# Substitutions in a minibinder against a bacterial YdhG-like domain-containing protein

The target was a bacterial YdhG-like domain-containing protein.

Target sequence: MQSKATTVDQYLASLPEDRRAAISAVRDVILENLDANYAEGMQYGMIGYYVPHKVFPAGYHCAPKQPLPFASLASQKSHMAVYLMCVYGQPEQEKWFREAWAKTGKKLDMGKSCVRFKKLEDVALDVIGEAIRRVPAKAYIEHYESVIRPPAKKKAPGAAKKAPAAKKAPAAKKKPAAKKRA

Starting binder sequence: VDFSLDEILDDPFGVAFYLLHKVFSPSDPNYDAYYDFLKEFVRIYNAKNENFELRLKFRDDGSMYLSMEPRQ

Folding the sequences together gives this model.
């Protein structure tokens, strides 16, 4: 769940004791392995690990005032999760991650963007730590820039669609001001 | 897009965060299907999330993406 907490300590204090203990243990592993050019803080209502604007001034493509997310850690309704942008979408990293986890003999509950767990003993902590350590900020930024495109300054030949033939008028698409658009 | 309803309901933020990290090109043969899915996902997410909302946005070349913003 996305929290209103403004600090990581406030977020942790809001958790039930068993969730706080497990999240804190994973947090410690992340912090021990985090490249110095990343930072920790609340982001999107969760514990975030991100590339600060002083390192990557462009920020997140969808919200430039947000620093570029790298990983996140949260207690969700039915489970806890580590969100690993540093692994997902990178085939070599994902292959390594799955193989390393299998070697521990622990079961892996991995979605498209996260590892889910219900108990700390289900987590291959050393694999999490190595996944974080393997991706310094410079490499992550280079990968991120390679998978997104900068906004076009003018129309390309073959004019791209602004949106499919939706039920709404095209002019509303440029300034949807109305968050009520489909 | 290969999310089940159970995945969306169990971890809507995980689905949202995955989608936030992507840009969907109009040259993709699945572009229209992505548009329909993203519209519906935004509706479902925003109906249940009190603190943040998703918005579907477009670049000038027609590429689409989501943004996540704190609610006022």
């Amino acid at each position: 769940m996305q929290s209103k907490a403004t600090t990581v300590d406030q977020y942790l204090a809001s958790l039930p004791e068993d969730r706080r203990a497990a999240i804190s243990a994973v947090r410690d592993v992340i912090l021990e392995n985090l490249d110095a050019n990343y930072a920790e803080g609340m982001q999107y209502g969760m514990i975030g690990y991100y590339v600060p604007h002083k390192v990557f001034p462009a920020g997140y493509h969808c919200a430039p005032k947000q620093p570029l997310p790298f990983a996140s850690l949260a207690s969700q309704k039915s489970h806890m999760a580590v969100y690993l942008m540093c692994v997902y979408g990178q085939p070599e990293q994902e292959k390594w991650f799955r193989e390393a986890w299998a070697k521990t003999g622990k079961k892996l509950d991995m979605g498209k963007s996260c590892v889910r767990f219900k108990k700390l003993e289900d987590v291959a902590l050393d694999v999490i730590g190595e996944a974080i350590r393997r991706v310094p900020a410079k490499a992550y930024i280079e990968h991120y820039e390679s998978v997104i495109r900068p906004p076009a300054k003018k129309k390309a030949p073959g004019a791209a669609k602004k949106a499919p033939a939706a039920k709404k008028a095209p002019a509303a698409k440029k300034k949807p001001a109305a968050k009520k658009r489909a | 897009v290969d999310f089940s309803l159970d995945e969306i309901l169990d971890d809507p933020f995980g689905v949202a965060f995955y989608l936030l990290h992507k840009v969907f090109s109009p040259s993709d043969p699945n572009y229209d299907a992505y548009y329909d899915f993203l519209k519906e996902f935004v509706r479902i997410y925003n109906a249940k999330n009190e603190n943040f909302e998703l918005r579907l946005k477009f670049r000038d070349d027609g590429s689409m993406y989501l943004s996540m913003e704190p609610r006022q």

All structures and effects on binding were computed rather than measured experimentally.

## F13D + K22P + M68L + R71K

In the starting binder, the initial reference, F13 contacted target Q2, Y44, M46 and Y83. M68 met target Y44, K22 grazed target H61, and R71 had no stable partner. The variant probably bound much less strongly and was discarded. No reliable pose emerged; placing a carboxylate against a largely hydrophobic patch was one plausible cause.

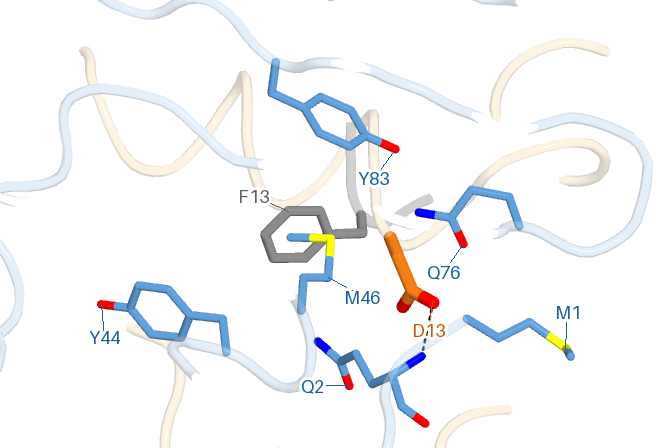
F13D near target Y44, M46 and Y83, with the old side chain gray, the new one orange and target residues blue. Dashes in these pictures mark polar contacts in a single prediction; a bond that most other predictions lack is treated as absent in the text.

## G14D + K22R + F58Y

G14 hydrogen-bonded through its backbone to target S113, K22 grazed target H61, and F58 had no lasting contact. In the model, the substitutions appeared neutral, and the reference was unchanged. D14 hydrogen-bonded to the backbone of target K112, S113 and C114 and formed a salt bridge with target R116, while R22 and Y58 added little. Why this brought no net gain was unclear.

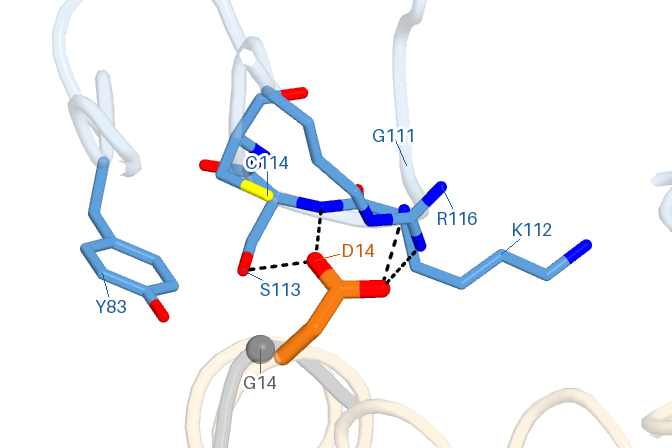
G14D beside target K112, S113, C114 and R116.

## G14D + F52Y + F58Y

G14 and F58 were substituted again, together with F52, which lay against target Q2, Y44 and G45. The predicted interaction was strengthened, and this variant became the reference. D14 formed the same network, its carboxylate suiting backbone amides and a nearby arginine. Y52 retained target Q2 and Y44. Since the preceding variant also carried D14 and Y58, the difference presumably involved position 52 or 22, although the contacts did not explain it.

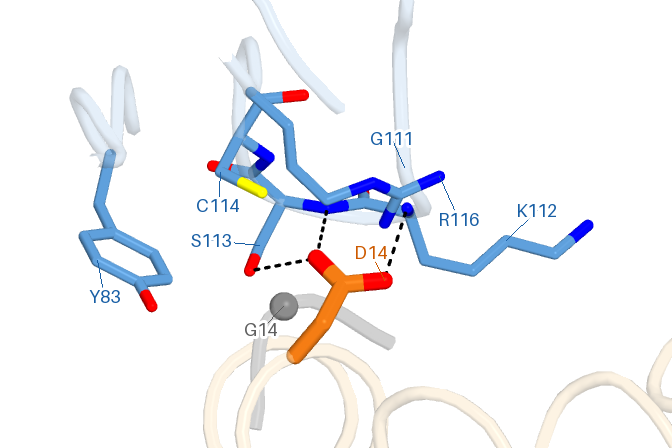
G14D among target G111, K112, S113, C114 and R116.

## D14E + Y18S + Y52V

D14 held target residues 111–114 and R116, Y18 rested on target K112, and Y52 met target Q2 and Y44. Versus the reference, this variant was probably a far weaker binder and was dropped. It could not be placed reliably. Lengthening the acid while removing two aromatic rings may have disrupted both hydrogen bonding and packing.

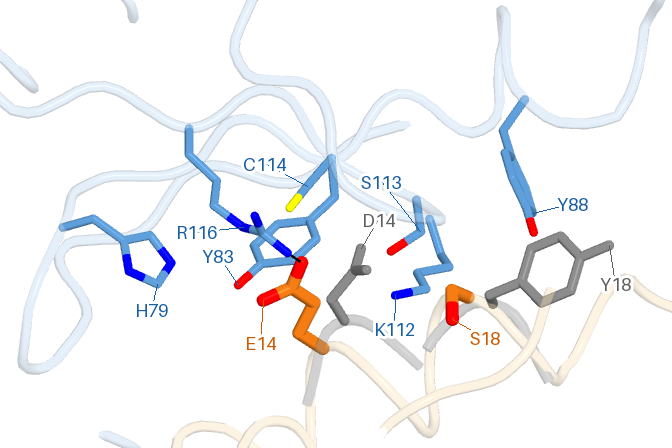
D14E and Y18S near target Y88, K112, S113 and R116.

## L20T + D36I + D60Q + Y65Q

L20 contacted target Y44, Y60 and H61, and Y65 covered target H61 and C62. D36 grazed target A172, while D60 was unengaged. Modelled binding fell sharply, and the reference stood. T20 hydrogen-bonded to target Y60 but no longer packed against either tyrosine, and Q65 made only glancing contacts. Polar replacements may have covered this surface poorly.

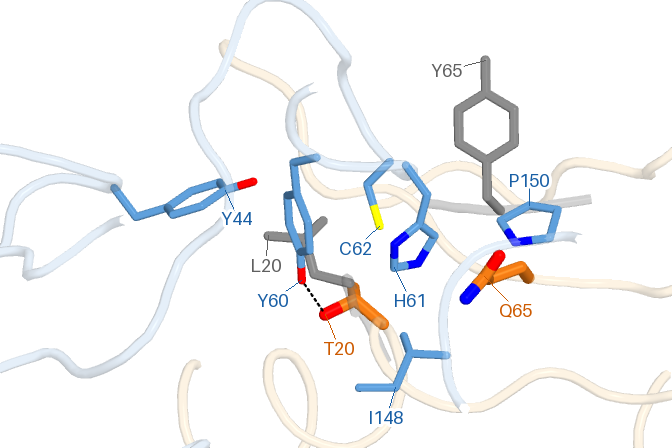
L20T and Y65Q near target Y44, Y60, H61 and C62.

## Y35L + Y58R + M68A

Y35 lay against target A172 and P176, M68 met target Y44, and Y58 had no stable partner. The variant probably bound much more weakly and was set aside. L35 and R58 made no lasting contacts, and A68 exchanged packing for a backbone hydrogen bond with target C62. Reduced hydrophobic contact was a possible explanation.

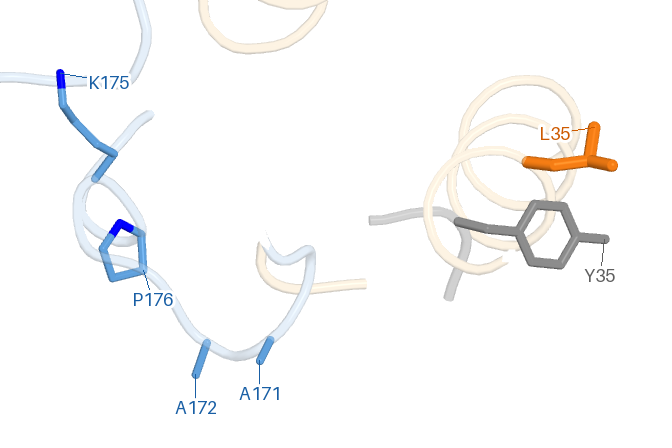
Y35L near target A172 and P176.

## Y45K + D60G + L66Y

Y45 and L66 lightly touched target Q2 and C62, respectively, and D60 was unengaged. According to the calculation, the substitutions appeared to compromise binding severely, and none was kept. No dependable pose was obtained. Such sparse original contacts could hardly explain the loss, which may have reflected a disturbed binder fold.

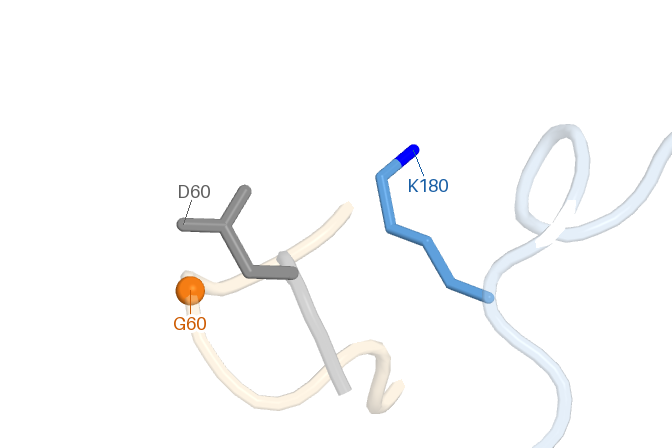
D60G near target K180, with the variant superimposed on the earlier design's pose.

## Y18W + K22L + R59A

Y18 rested on target K112, K22 grazed target H61, and R59 hydrogen-bonded to the backbone of target I148. The predicted interaction was greatly weakened, leaving the reference in place. W18 reached target Y88, G89, K112 and S113, but binder D14 lost its hold on target G111 and K112, and A59 made no stable contact. The bulkier ring may have displaced the aspartate.

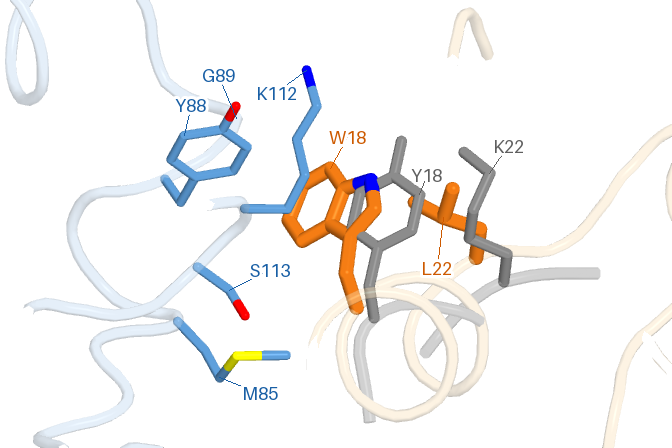
Y18W and K22L, with target Y88, G89, K112 and S113.

## F3M + D14E + L20Q + Y65E

F3 met target K112, and D14 bound the backbone of target residues 112–114. L20 contacted target Y44, Y60 and H61, and Y65 covered target H61 and C62. Against the reference, this variant was probably a much poorer binder and was not retained. M3 still met target K112. E14 kept the salt bridge to target R116 but lost the backbone hydrogen bonds, suggesting that glutamate was too long. Q20 and E65 also introduced polar groups where hydrophobic side chains had packed.

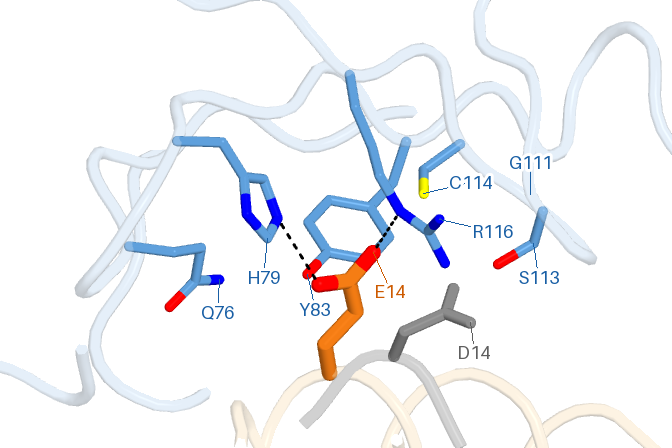
D14E near target Y83, S113, C114 and R116.

## F13L + F17M + K22R + K48R

F13 contacted target Q2, M46 and Y83, and F17 contacted target Y44, M46, Y83 and M85. K22 grazed target H61, while K48 was unengaged. Computed binding rose, and the variant became the reference. L13 retained target Q2 and Y83, M17 retained target M46, Y83 and M85, and the arginines added no firm contact. Smaller, more flexible hydrophobic residues may have fitted better, although no substitution was isolated.

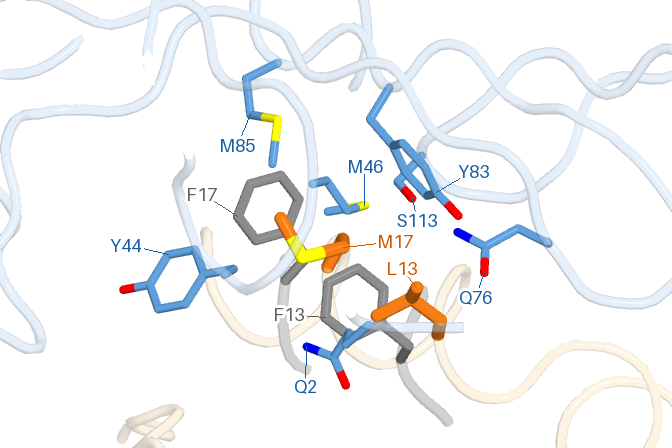
F17M and F13L near target Q2, M46, Y83 and M85.

## L20G + N51Y + D61R

L20 packed against target Y44, Y60 and C62. N51 hydrogen-bonded to the backbone of target Q2 and touched target K4, while D61 grazed target A163. The variant probably bound far less strongly and was discarded. G20 made only backbone hydrogen bonds, Y51 kept only target K4, and R61 had no stable partner. Removing the side chain at position 20 likely left the target tyrosines uncovered.

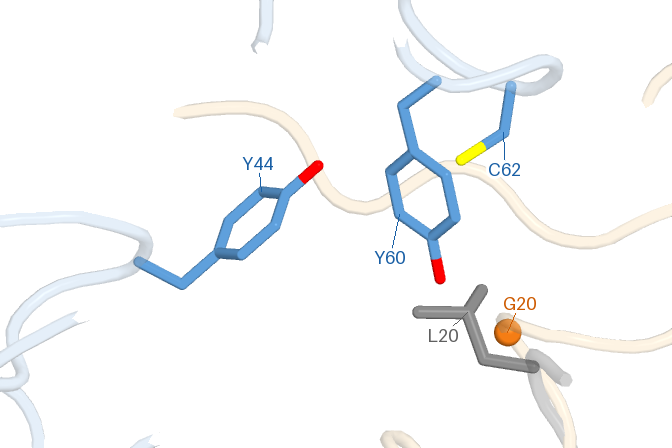
L20G beside target Y44, Y60 and C62.

## M17F + H21N + Y52F

M17 contacted target M46, Y83 and M85. H21 hydrogen-bonded to target Y60 and packed against it and target M85, Y144 and I148. Y52 lay against target Q2, Y44 and G45, hydrogen-bonding to the G45 backbone. The substitutions appeared to reduce predicted binding markedly and were not kept. N21 preserved the hydrogen bond but none of the packing, and binder L20 lost its packing too. F17 missed target M85, and F52 lacked the hydroxyl's bond. Losing the histidine ring may have mattered, but the two reversions confounded this inference.

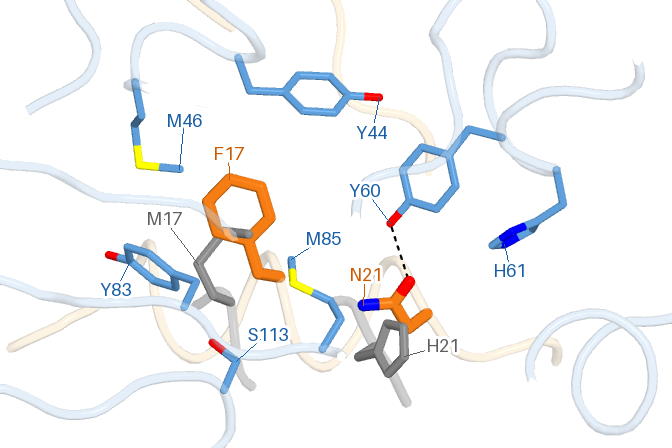
H21N and M17F near target M46, Y60, Y83 and M85.

## L20M + N51L + Y65M

L20 contacted target Y44, Y60, H61 and C62, N51 engaged target Q2 and K4, and Y65 rested on target C62. The modelled interaction was strengthened, making this variant the reference. M20 kept both target tyrosines and added a backbone hydrogen bond to target Y60. L51 packed against target S3 and K4, and M65 against target H61 and C62. Binder H21 and R22 also gained hydrogen bonds, so flexible hydrophobic side chains may have allowed closer seating.

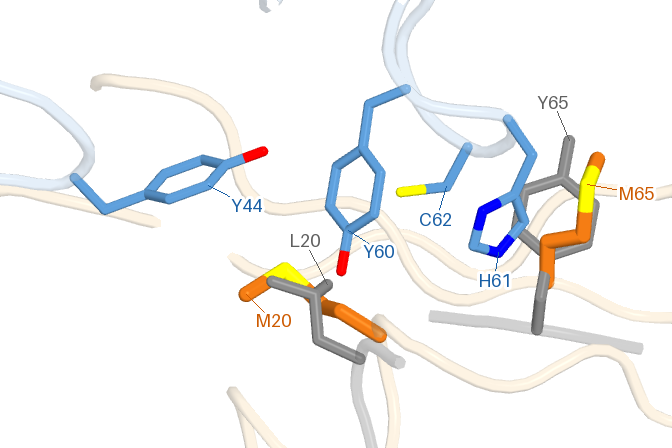
L20M and Y65M beside target Y44, Y60, H61 and C62.

## V1T + H21Y + D36Y

H21 hydrogen-bonded to target Y60 and Y140 and packed against target Y60, M85 and Y144. D36 grazed target K173, and V1 was unengaged. Relative to the reference, this variant was probably a far weaker binder and was dropped. T1 and Y36 made no lasting contacts. Y21 reached target P69 but lost target Y60, while binder M20, R22 and V23 released target H61. The larger ring may have pushed this segment away.

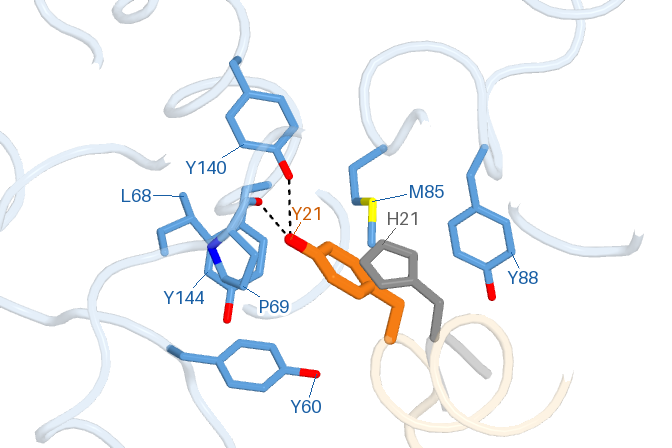
H21Y among target Y60, P69, M85, Y140 and Y144.

## F3I + D11E + M65K

F3 met target K112, D11 formed a salt bridge with target R116, and M65 covered target H61 and C62. Predicted binding held roughly steady, and the reference was retained. I3 only grazed target K112, E11 hydrogen-bonded to target H79, and K65 preserved the packing while hydrogen-bonding to the target H61 backbone. Both E11 and D14 lacked salt bridges to target R116, suggesting that these were replaceable.

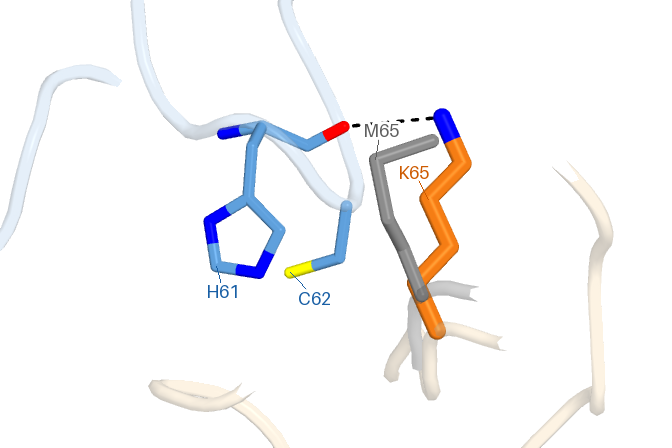
M65K beside target H61 and C62.

## Final design and target preferences

The best design was the L20M + N51L + Y65M variant, which also carried F13L + G14D + F17M + K22R + K48R + F52Y + F58Y. It was predicted to bind far more strongly than the starting design, with a confidently modelled interface.

Final binder sequence: VDFSLDEILDDPLDVAMYLMHRVFSPSDPNYDAYYDFLKEFVRIYNARNELYELRLKYRDDGSMMLSMEPRQ

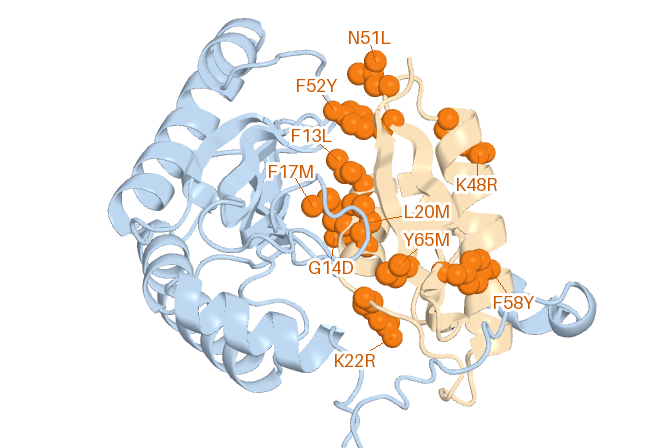
The final complex, with the target pale blue, the binder pale orange and side chains differing from the start as orange spheres.

Because substitutions were combined, individual preferences remained inferences. The binder's second helix carried much of the interface. The predictions favored leucine at 13 and methionine at 17 against target M46 and Y83, aspartate at 14 against the backbone of target residues 112–114, and tyrosine at 18 beside target Y88 and K112. They also favored methionine or leucine at 20 against target Y44 and Y60, and histidine at 21 among target Y60, Y140 and Y144. Elsewhere, they favored leucine at 51 against target S3 and K4, tyrosine at 52 beside target G45, and a side chain with a long nonpolar stretch at 65, including lysine, over target H61 and C62.

The predictions disfavored combinations containing aspartate at 13, glutamate at 14, serine or tryptophan at 18, glycine or polar residues at 20, asparagine or tyrosine at 21, and glutamine or glutamate at 65.